Engineer: The target is a Uma2 family endonuclease from Cyanophyceae, possibly a single domain of it.

Target sequence: MIATQQPSRFTPQEYLVWEEQQSLRYEYFDGEVFAMTYGTLPHADIALNIASILRGPLRGRCKVRNSDANVGITDEGPFVYPDVSITCDPSYYSGLSCASYNTIEYTCSGRWCNP

Starting minibinder: ELSIAIAISPGSPSSDEQIRRILREILEDEDEDEAEAIIDEVIETLREYDGELGFRILFRLPR

In silico complex, binder last:
């Protein structure tokens, strides 16, 4: 099965395979794919500072990652690149070019926790 | 095992109290005074840029 731009929607597995072969980064929400845009310099600085602050205290117990780690909110998505991600589950310490986090519960409105 | 994702984006920022609650769980093995100091530093960083960016912290607790 060859997926092209003509299909209106991707399955989660089709998306993950397709995205691995791209030179750009994308995000996936409920069958739809969106190209990522650049952040501003202050955005990049803040993200790095937060990761730096947390890396030392969590060393050896949790992995702190930058925006290069792909995160699946569930096995079926969304698939996103958070500015900082933290996992204390050893089963998610290693992976290819992304990290998928199997979680039992997503507690807020579904995409990201909104205040 | 705990897993958390943090996004920095325009919109509705997390309150300082929400940020403290989440980070206390991550830092539960640290001395309480040290953990609060680390959390203070994170919050200061998030508030350093007085502009259009908001901050949301997303976290998940595996079962």
């Amino acid at each position: 099965m060859i997926a092209t731009q003509q299909p209106s929607r991707f399955t989660p597995q089709e998306y993950l395979v397709w995205e691995e072969q791209q030179s750009l980064r994308y995000e996936y929400f409920d069958g739809e794919v969106f190209a990522m845009t650049y952040g501003t310099l202050p955005h990049a600085d803040i993200a790095l500072n937060i990761a730096s602050i947390l890396r030392g205290p969590l060393r050896g117990r949790c992995k702190v990652r930058n925006s290069d780690a792909n995160v699946g909110i569930t096995d079926e998505g969304p698939f996103v690149y958070p500015d900082v991600s933290i996992t204390c589950d050893p089963s998610y310490y290693s992976g290819l070019s992304c990290a998928s986090y199997n979680t039992i519960e997503y507690t807020c409105s579904g995409r990201w926790c909104n205040p | 095992e705990l897993s958390i994702a943090i996004a920095i984006s325009p919109g509705s920022p997390s309150s300082d109290e929400q940020i403290r609650r989440i980070l206390r769980e991550i830092l539960e093995d640290e001395d309480e005074d040290e953990a609060e100091a680390i959390i203070d530093e994170v919050i200061e960083t998030l508030r350093e840029y007085d502009g259009e960016l908001g901050f949301r912290i997303l976290f998940r607790l595996p079962r």

Analyst: Every structure and binding outcome here comes from prediction, and none from measurement.

Engineer: The first step changes the binder's glutamate 30 to aspartate, in a loop that grazes the target's Pro57 and Arg61. Is the binder predicted to be weaker?

Analyst: Not weaker, just equivalent. Asp30 forms a salt bridge with the target's Arg61 while the binder's Asp29 loses its own, so one acid seems simply to replace another. The starting sequence remains the working design.

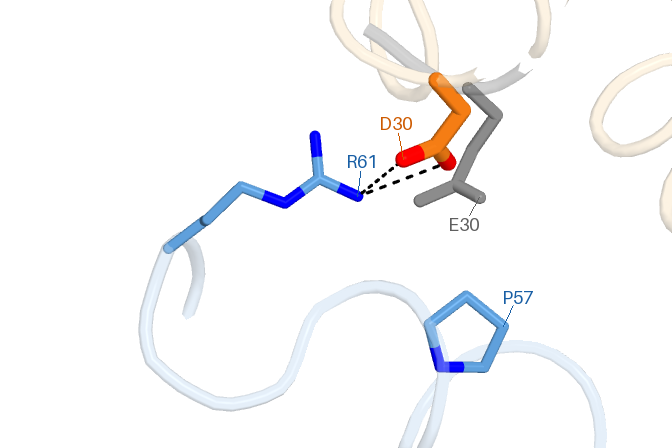
Glutamate 30 to aspartate beside the target's Pro57 and Arg61, with the old side chain gray, the new one orange and target residues blue. Throughout, dashed lines are the polar contacts of just the one model drawn; some don't hold up in repeat predictions, and the text doesn't count them.

Engineer: Next come isoleucine 57 to valine and arginine 60 to serine, in the binder's second strand. Ile57 has no lasting target contact, and Arg60 rests on the target's Thr103. Do they improve the binder?

Analyst: It appears not; predicted binding is unchanged, and neither is kept. Neither new residue holds on to the target, which suggests the Thr103 contact is dispensable.

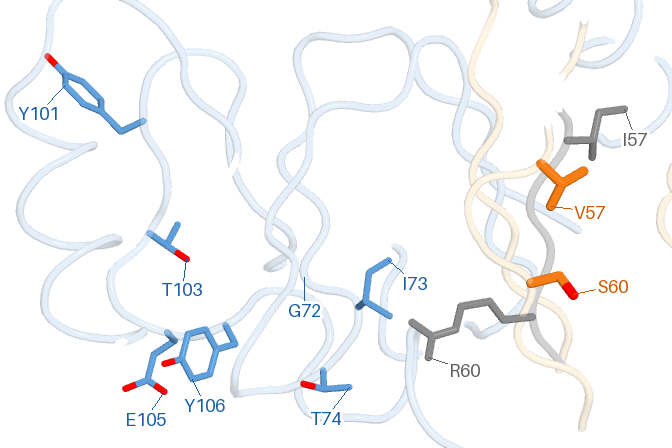
Arginine 60 to serine and isoleucine 57 to valine, with target residues including Ile73, Thr103, Glu105 and Tyr106.

Engineer: What about glutamate 30 to alanine with leucine 58 to isoleucine? Glu30 only skirts the target, while Leu58, in the second strand, lies against the target's Tyr106 and Trp112. Does predicted affinity improve?

Analyst: No, it is steady, so both are set aside. Ala30 makes no consistent contact, and Ile58 retains Trp112 but not Tyr106. A different hydrophobic shape seems tolerable there, and the acid at 30 looks optional.

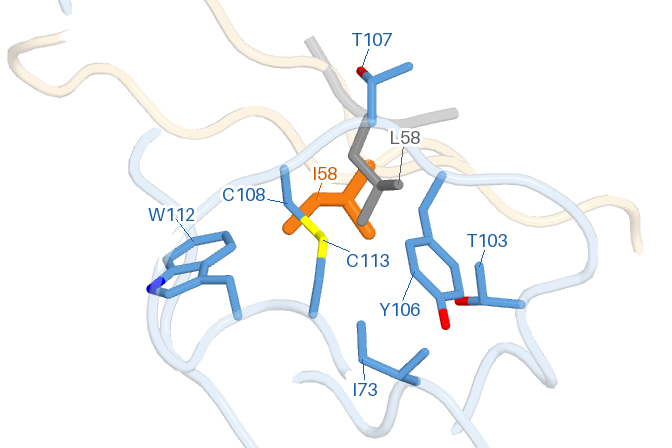
Leucine 58 to isoleucine, with target residues including Tyr106 and Trp112.

Engineer: Now isoleucine 38 to leucine and arginine 56 to leucine. Ile38, in the second helix, meets the target's Pro57, and Arg56, in the second strand, brushes its Asn114. Does the modelled association become less stable?

Analyst: No, stability is about the same, and neither is kept. The binder shifts, with Leu38 reaching the target's Ile53 as well as Pro57, and Leu56 skimming Glu105, Tyr106 and Thr107. The binder's Ile26 gains packing while its Leu23 loses some, so contacts may just be redistributed.

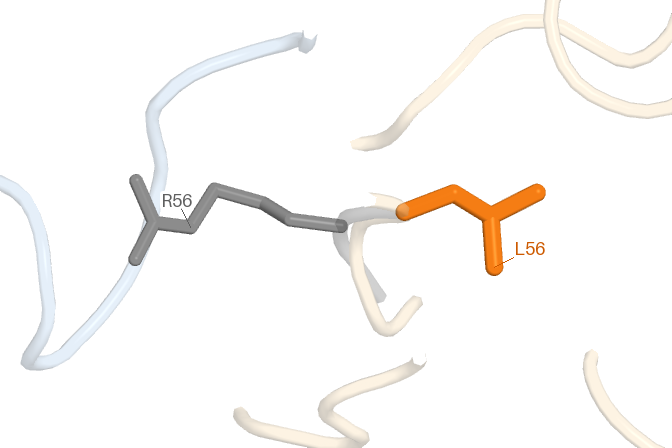
Arginine 56 to leucine, with the old binder laid onto the new pose and no target residue near enough to draw.

Engineer: Take isoleucine 38 to arginine alone, again starting from its contact with the target's Pro57. Does that weaken predicted binding?

Analyst: It comes out equivalent, and Ile38 stays. Arg38 lies against the target's Ile53 and Pro57. The hydrocarbon stem of arginine can probably stand in for isoleucine while its charged tip remains in water.

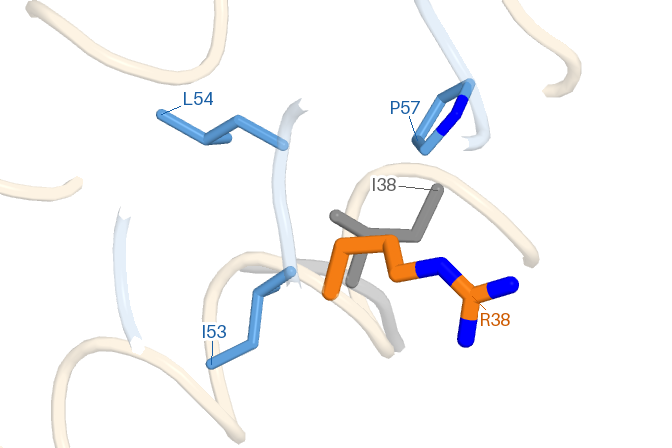
Isoleucine 38 to arginine, near the target's Ile53, Leu54 and Pro57.

Engineer: On the same helix, Glu41 leans on the target's Ile53. Is the binder improved by glutamate 41 to aspartate?

Analyst: Apparently not; the prediction holds level, and Glu41 stays. The shorter acid still reaches Ile53, so this contact seems not to need the extra length.

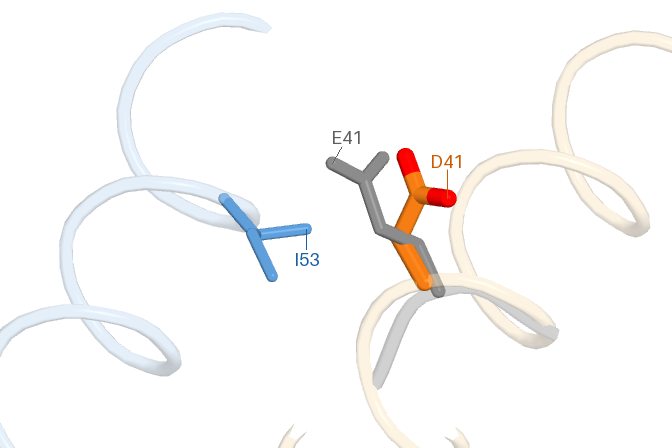
Glutamate 41 to aspartate, beside the target's Ile53.

Engineer: The next step pairs isoleucine 26 to valine with arginine 63 to tyrosine. Ile26, in the first helix, touches the target's Leu58, and Arg63, the binder's last residue, has no regular partner. Does affinity improve?

Analyst: Yes, predicted affinity improves, and both enter the working design. Val26 contacts the target's Leu58 and Ile86, while Tyr63 remains unengaged. The binder's Leu58 also gains the target's Pro82, though its Leu23 leaves Leu54. The smaller valine may let the helix settle differently, but neither change can take the credit alone.

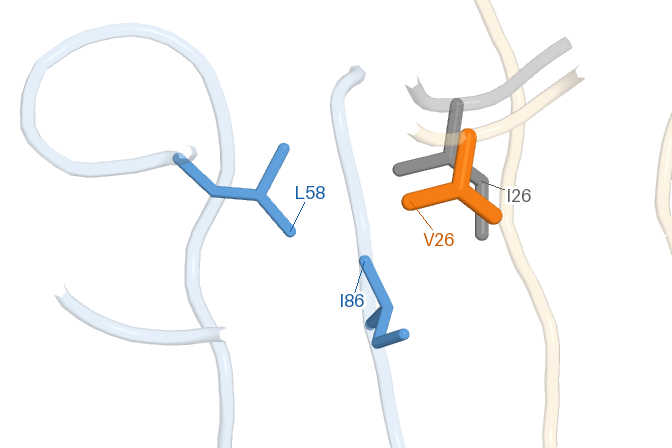
Isoleucine 26 to valine, with the target's Leu58 and Ile86.

Engineer: In the first strand, Ile8 makes backbone hydrogen bonds to the target's His43 and Asp83, and nestles against both along with Ile46 and Ala47. Does isoleucine 8 to glutamine destabilize the association?

Analyst: No, predicted stability is about the same, and the change is not kept. However, the binder adopts a different pose, where Gln8 has no persistent contact. The contacts don't explain the level outcome, and it is no evidence that glutamine suits the original site.

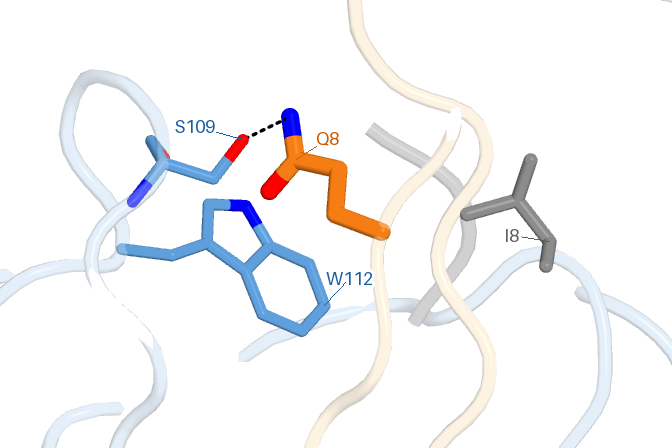
Isoleucine 8 to glutamine, with the old binder laid onto the new pose and the target's Ser109 and Trp112 drawn.

Engineer: Consider leucine 2 to isoleucine with alanine 7 to methionine. Leu2, just before the first strand, pairs its backbone with the target's Cys88, and Ala7, within the strand, hardly reaches Asp83. Is the binder expected to be weaker?

Analyst: No weaker, just comparable, so neither is carried forward. Ile2 keeps the backbone bond and adds packing on Cys88. Met7 only grazes the target's Tyr81, Pro82 and Asp83, suggesting that uncharged length finds little to hold there.

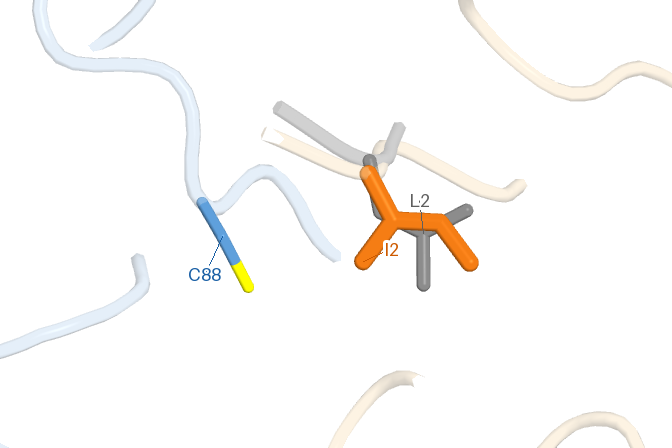
Leucine 2 to isoleucine, beside the target's Cys88.

Engineer: Val42, in the second helix, sits against the target's Ile50 and Ile53. Does valine 42 to threonine improve the binder?

Analyst: It appears not; predicted binding worsens, and Val42 stays. Thr42 keeps Ile50 but loses Ile53, and the binder's Thr45 loses a hydrogen bond to the target's Asn49. Threonine has nearly valine's shape, so the likely cost is placing a hydroxyl against a hydrophobic surface.

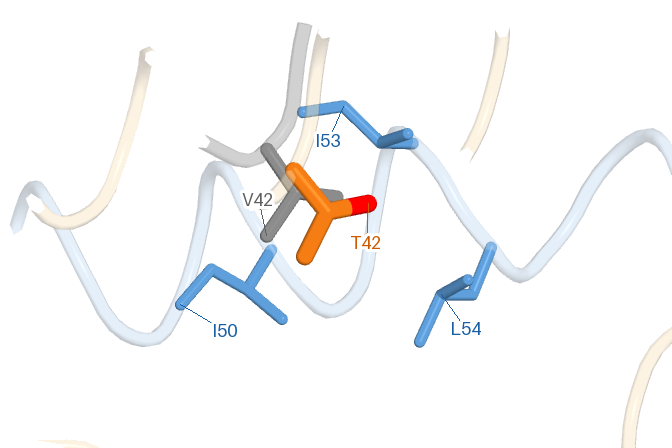
Valine 42 to threonine, with the target's Ile50, Ile53 and Leu54.

Engineer: Back to Ala7, which scarcely touches the target's Asp83. Does alanine 7 to arginine raise affinity?

Analyst: Yes, predicted affinity rises, and Arg7 joins the working design. It forms salt bridges with the target's Glu27 and Asp83 and a hydrogen bond to the backbone of Tyr81. The binder's Ile4 also gains packing on the target's Ile86. Since methionine brought no gain in its paired step, the benefit probably comes from positive charge and hydrogen bonding more than from reach alone.

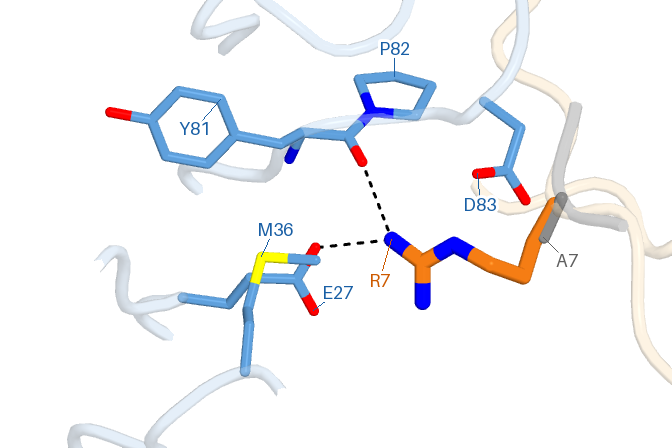
Alanine 7 to arginine, with target residues including Glu27, Tyr81 and Asp83.

Engineer: Tyr63, at the binder's tail, has no steady partner on the target. Does tyrosine 63 to glutamine make the association less stable?

Analyst: No, computed stability is much the same, and Tyr63 stays. Gln63 is equally unattached. The binder's Ile4 and Leu58 lose packing on the target's Ile86 and Val80 at no evident cost. An aromatic ring at the tail seems unnecessary in this design.

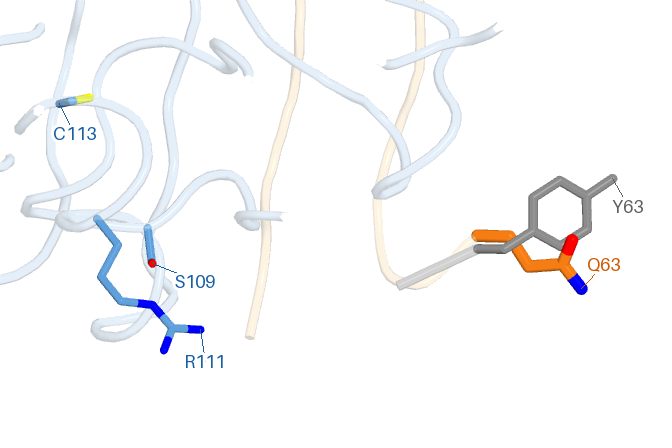
Tyrosine 63 to glutamine, with the target's Ser109, Arg111 and Cys113.

Engineer: Now arginine 7 to alanine with tyrosine 63 to arginine. Arg7 engages the target's Glu27, Asp83 and Tyr81, while Tyr63 is free. Does this give a weaker binder?

Analyst: Yes, weaker in the prediction, so both are dropped. Ala7 merely brushes Asp83, Arg63 finds no partner, and the binder's Glu1 lies near the like charge of the target's Asp89. Losing the salt bridges is the likeliest cause, because Arg7 helps when introduced alone, though position 63 may contribute.

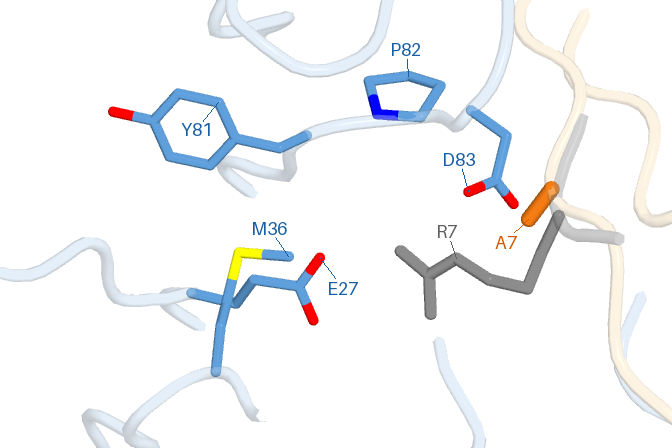
Arginine 7 to alanine, with target residues including Glu27, Tyr81 and Asp83.

Engineer: Next are leucine 2 to tyrosine and tyrosine 63 to histidine. Leu2 has its backbone bond to the target's Cys88, and Tyr63 has no firm contact. Is the binder improved?

Analyst: It appears not; modelled binding worsens, and neither is kept. Tyr2 retains the bond and rests on Cys88, while His63 stays unengaged. The binder's Ile4 and Val26 lose the target's Ile86, and its Phe55 loses Ile50. A bulky ring at position 2 may disturb nearby packing, but the two changes cannot be separated.

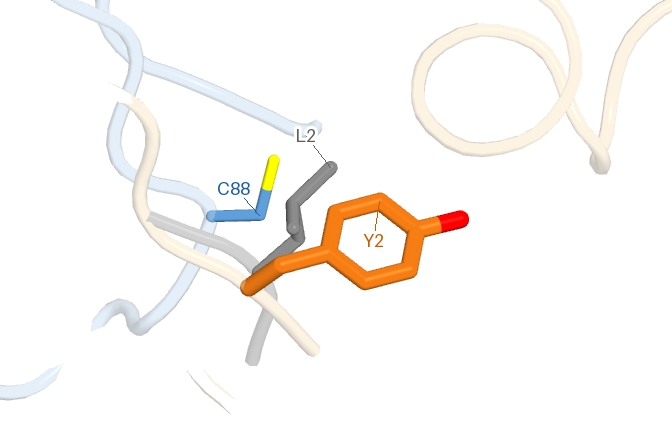
Leucine 2 to tyrosine, beside the target's Cys88.

Engineer: Phe59, in the second strand, lies against the target's Val71, Ile73 and Trp112. Does phenylalanine 59 to arginine improve affinity?

Analyst: No, predicted affinity drops, and Phe59 stays. Arg59 touches Ile73 and hydrogen bonds to its backbone, but gives up Val71 and Trp112. The binder's Arg7 also loses its salt bridge to the target's Asp83. A new hydrogen bond apparently cannot make up for a ring covering this hydrophobic patch.

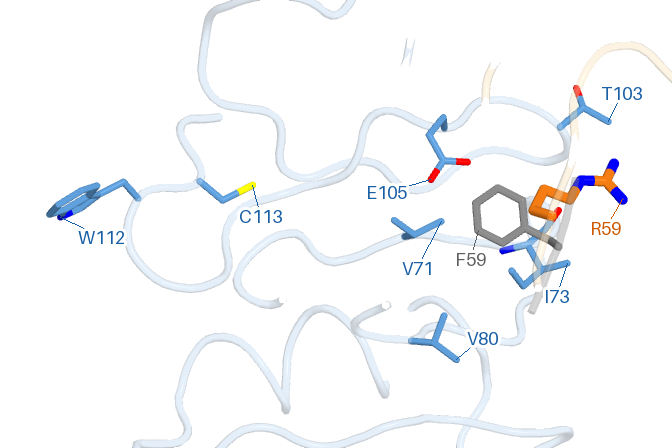
Phenylalanine 59 to arginine, with target residues including Val71, Ile73 and Trp112.

Engineer: Glu1, at the binder's tip, lightly touches the target's Cys88 and Asp89. Does glutamate 1 to glycine make the association less stable?

Analyst: No, it is predicted to become more stable, and Gly1 enters the working design. Glycine touches the same residues just as lightly, so the gain may come from removing a negative charge near Asp89. Farther off, the binder's Tyr49 gains a hydrogen bond to the target's Asp45 and its Leu53 gains Pro42 and His43, while some packing on Ile50 and Val80 is lost.

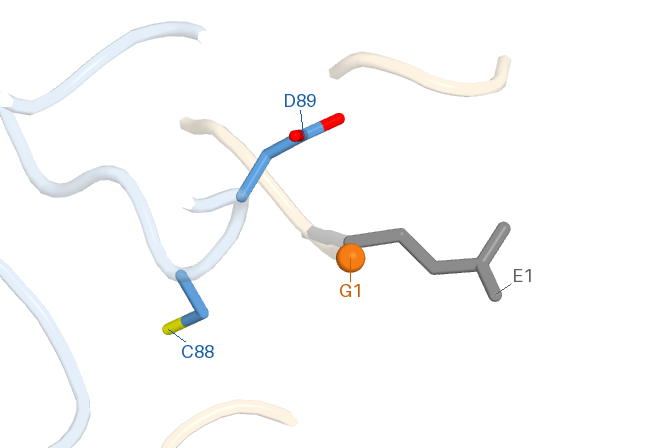
Glutamate 1 to glycine, near the target's Cys88 and Asp89.

Engineer: Ile4, in the first strand, meets the target's Ile86 through both backbone bonding and its side chain. Does isoleucine 4 to phenylalanine weaken the binder?

Analyst: Predicted binding is equivalent, and Ile4 stays. Phe4 preserves both kinds of contact, and some extra packing appears elsewhere without evident benefit. There seems to be room here for a larger hydrophobic group.

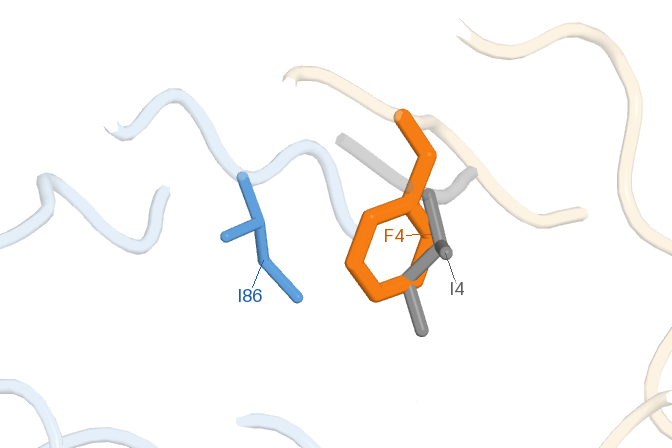
Isoleucine 4 to phenylalanine, beside the target's Ile86.

Engineer: Along that strand, Ile6 pairs its backbone with the target's Asp83 and Val84 and rests on Val84. Is the binder improved by isoleucine 6 to phenylalanine?

Analyst: It appears not; predicted binding worsens, and Ile6 stays. Phe6 keeps those contacts, but the binder's Ile4 loses packing on the target's Ile86, and its Thr45 loses Asn49. The ring may crowd its neighbors, although the contacts alone don't settle the reason.

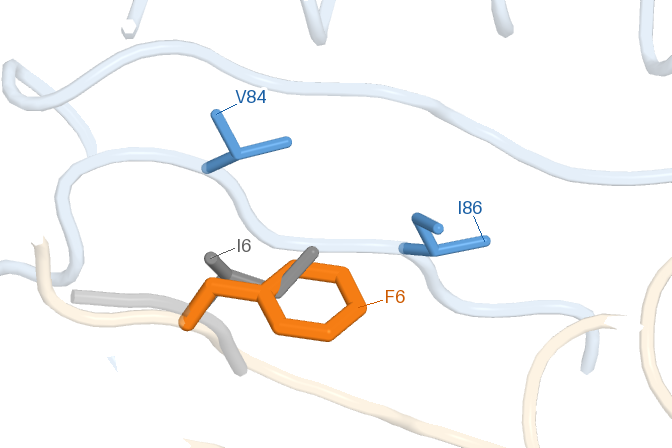
Isoleucine 6 to phenylalanine, with the target's Val84 and Ile86.

Engineer: Which design comes out best overall?

Analyst: The one combining glutamate 1 to glycine, alanine 7 to arginine, isoleucine 26 to valine and arginine 63 to tyrosine. It is predicted to bind far better than the start, with a confidently modelled interface.

Final sequence: GLSIAIRISPGSPSSDEQIRRILREVLEDEDEDEAEAIIDEVIETLREYDGELGFRILFRLPY

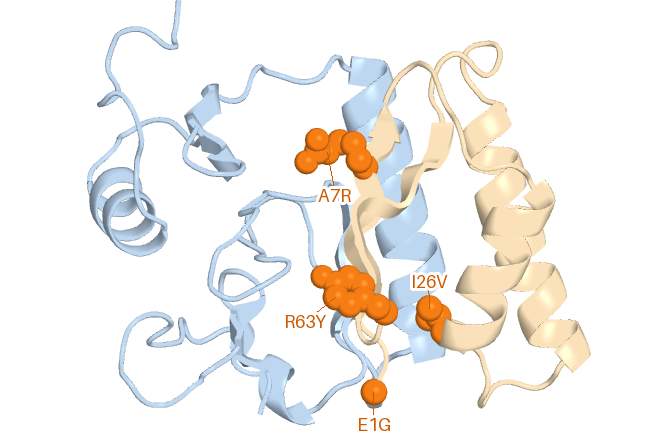
The whole final complex, with the target pale blue, the binder pale orange and side chains that differ from the start as orange spheres.

Engineer: What does this target want from a binder?

Analyst: The predictions favor a strand whose backbone, at binder positions 2, 4 and 6, pairs along the target from Cys88 to Asp83. On that strand they favor isoleucine or phenylalanine at 4, isoleucine over phenylalanine at 6, and arginine at 7 to meet the target's Glu27 and Asp83. Isoleucine at 8 goes with this pose.

They also favor hydrophobic cover, with the binder's Val42 on the target's Ile50, Ile53 and Leu54, and its Phe59 on Val71 and Ile73. Val26 rests on the target's Leu58 and Ile86, though its benefit is never isolated. The binder's Asp29, Thr45 and Tyr49 add polar links to the target's Arg61, Asn49 and Asp45, while binder positions 30, 38, 41, 60 and 63 look fairly tolerant.

The predictions argue against a hydroxyl at binder position 42, arginine in place of the ring at 59, a bulky ring at 6 and possibly at 2, and an acidic first residue beside the target's Asp89.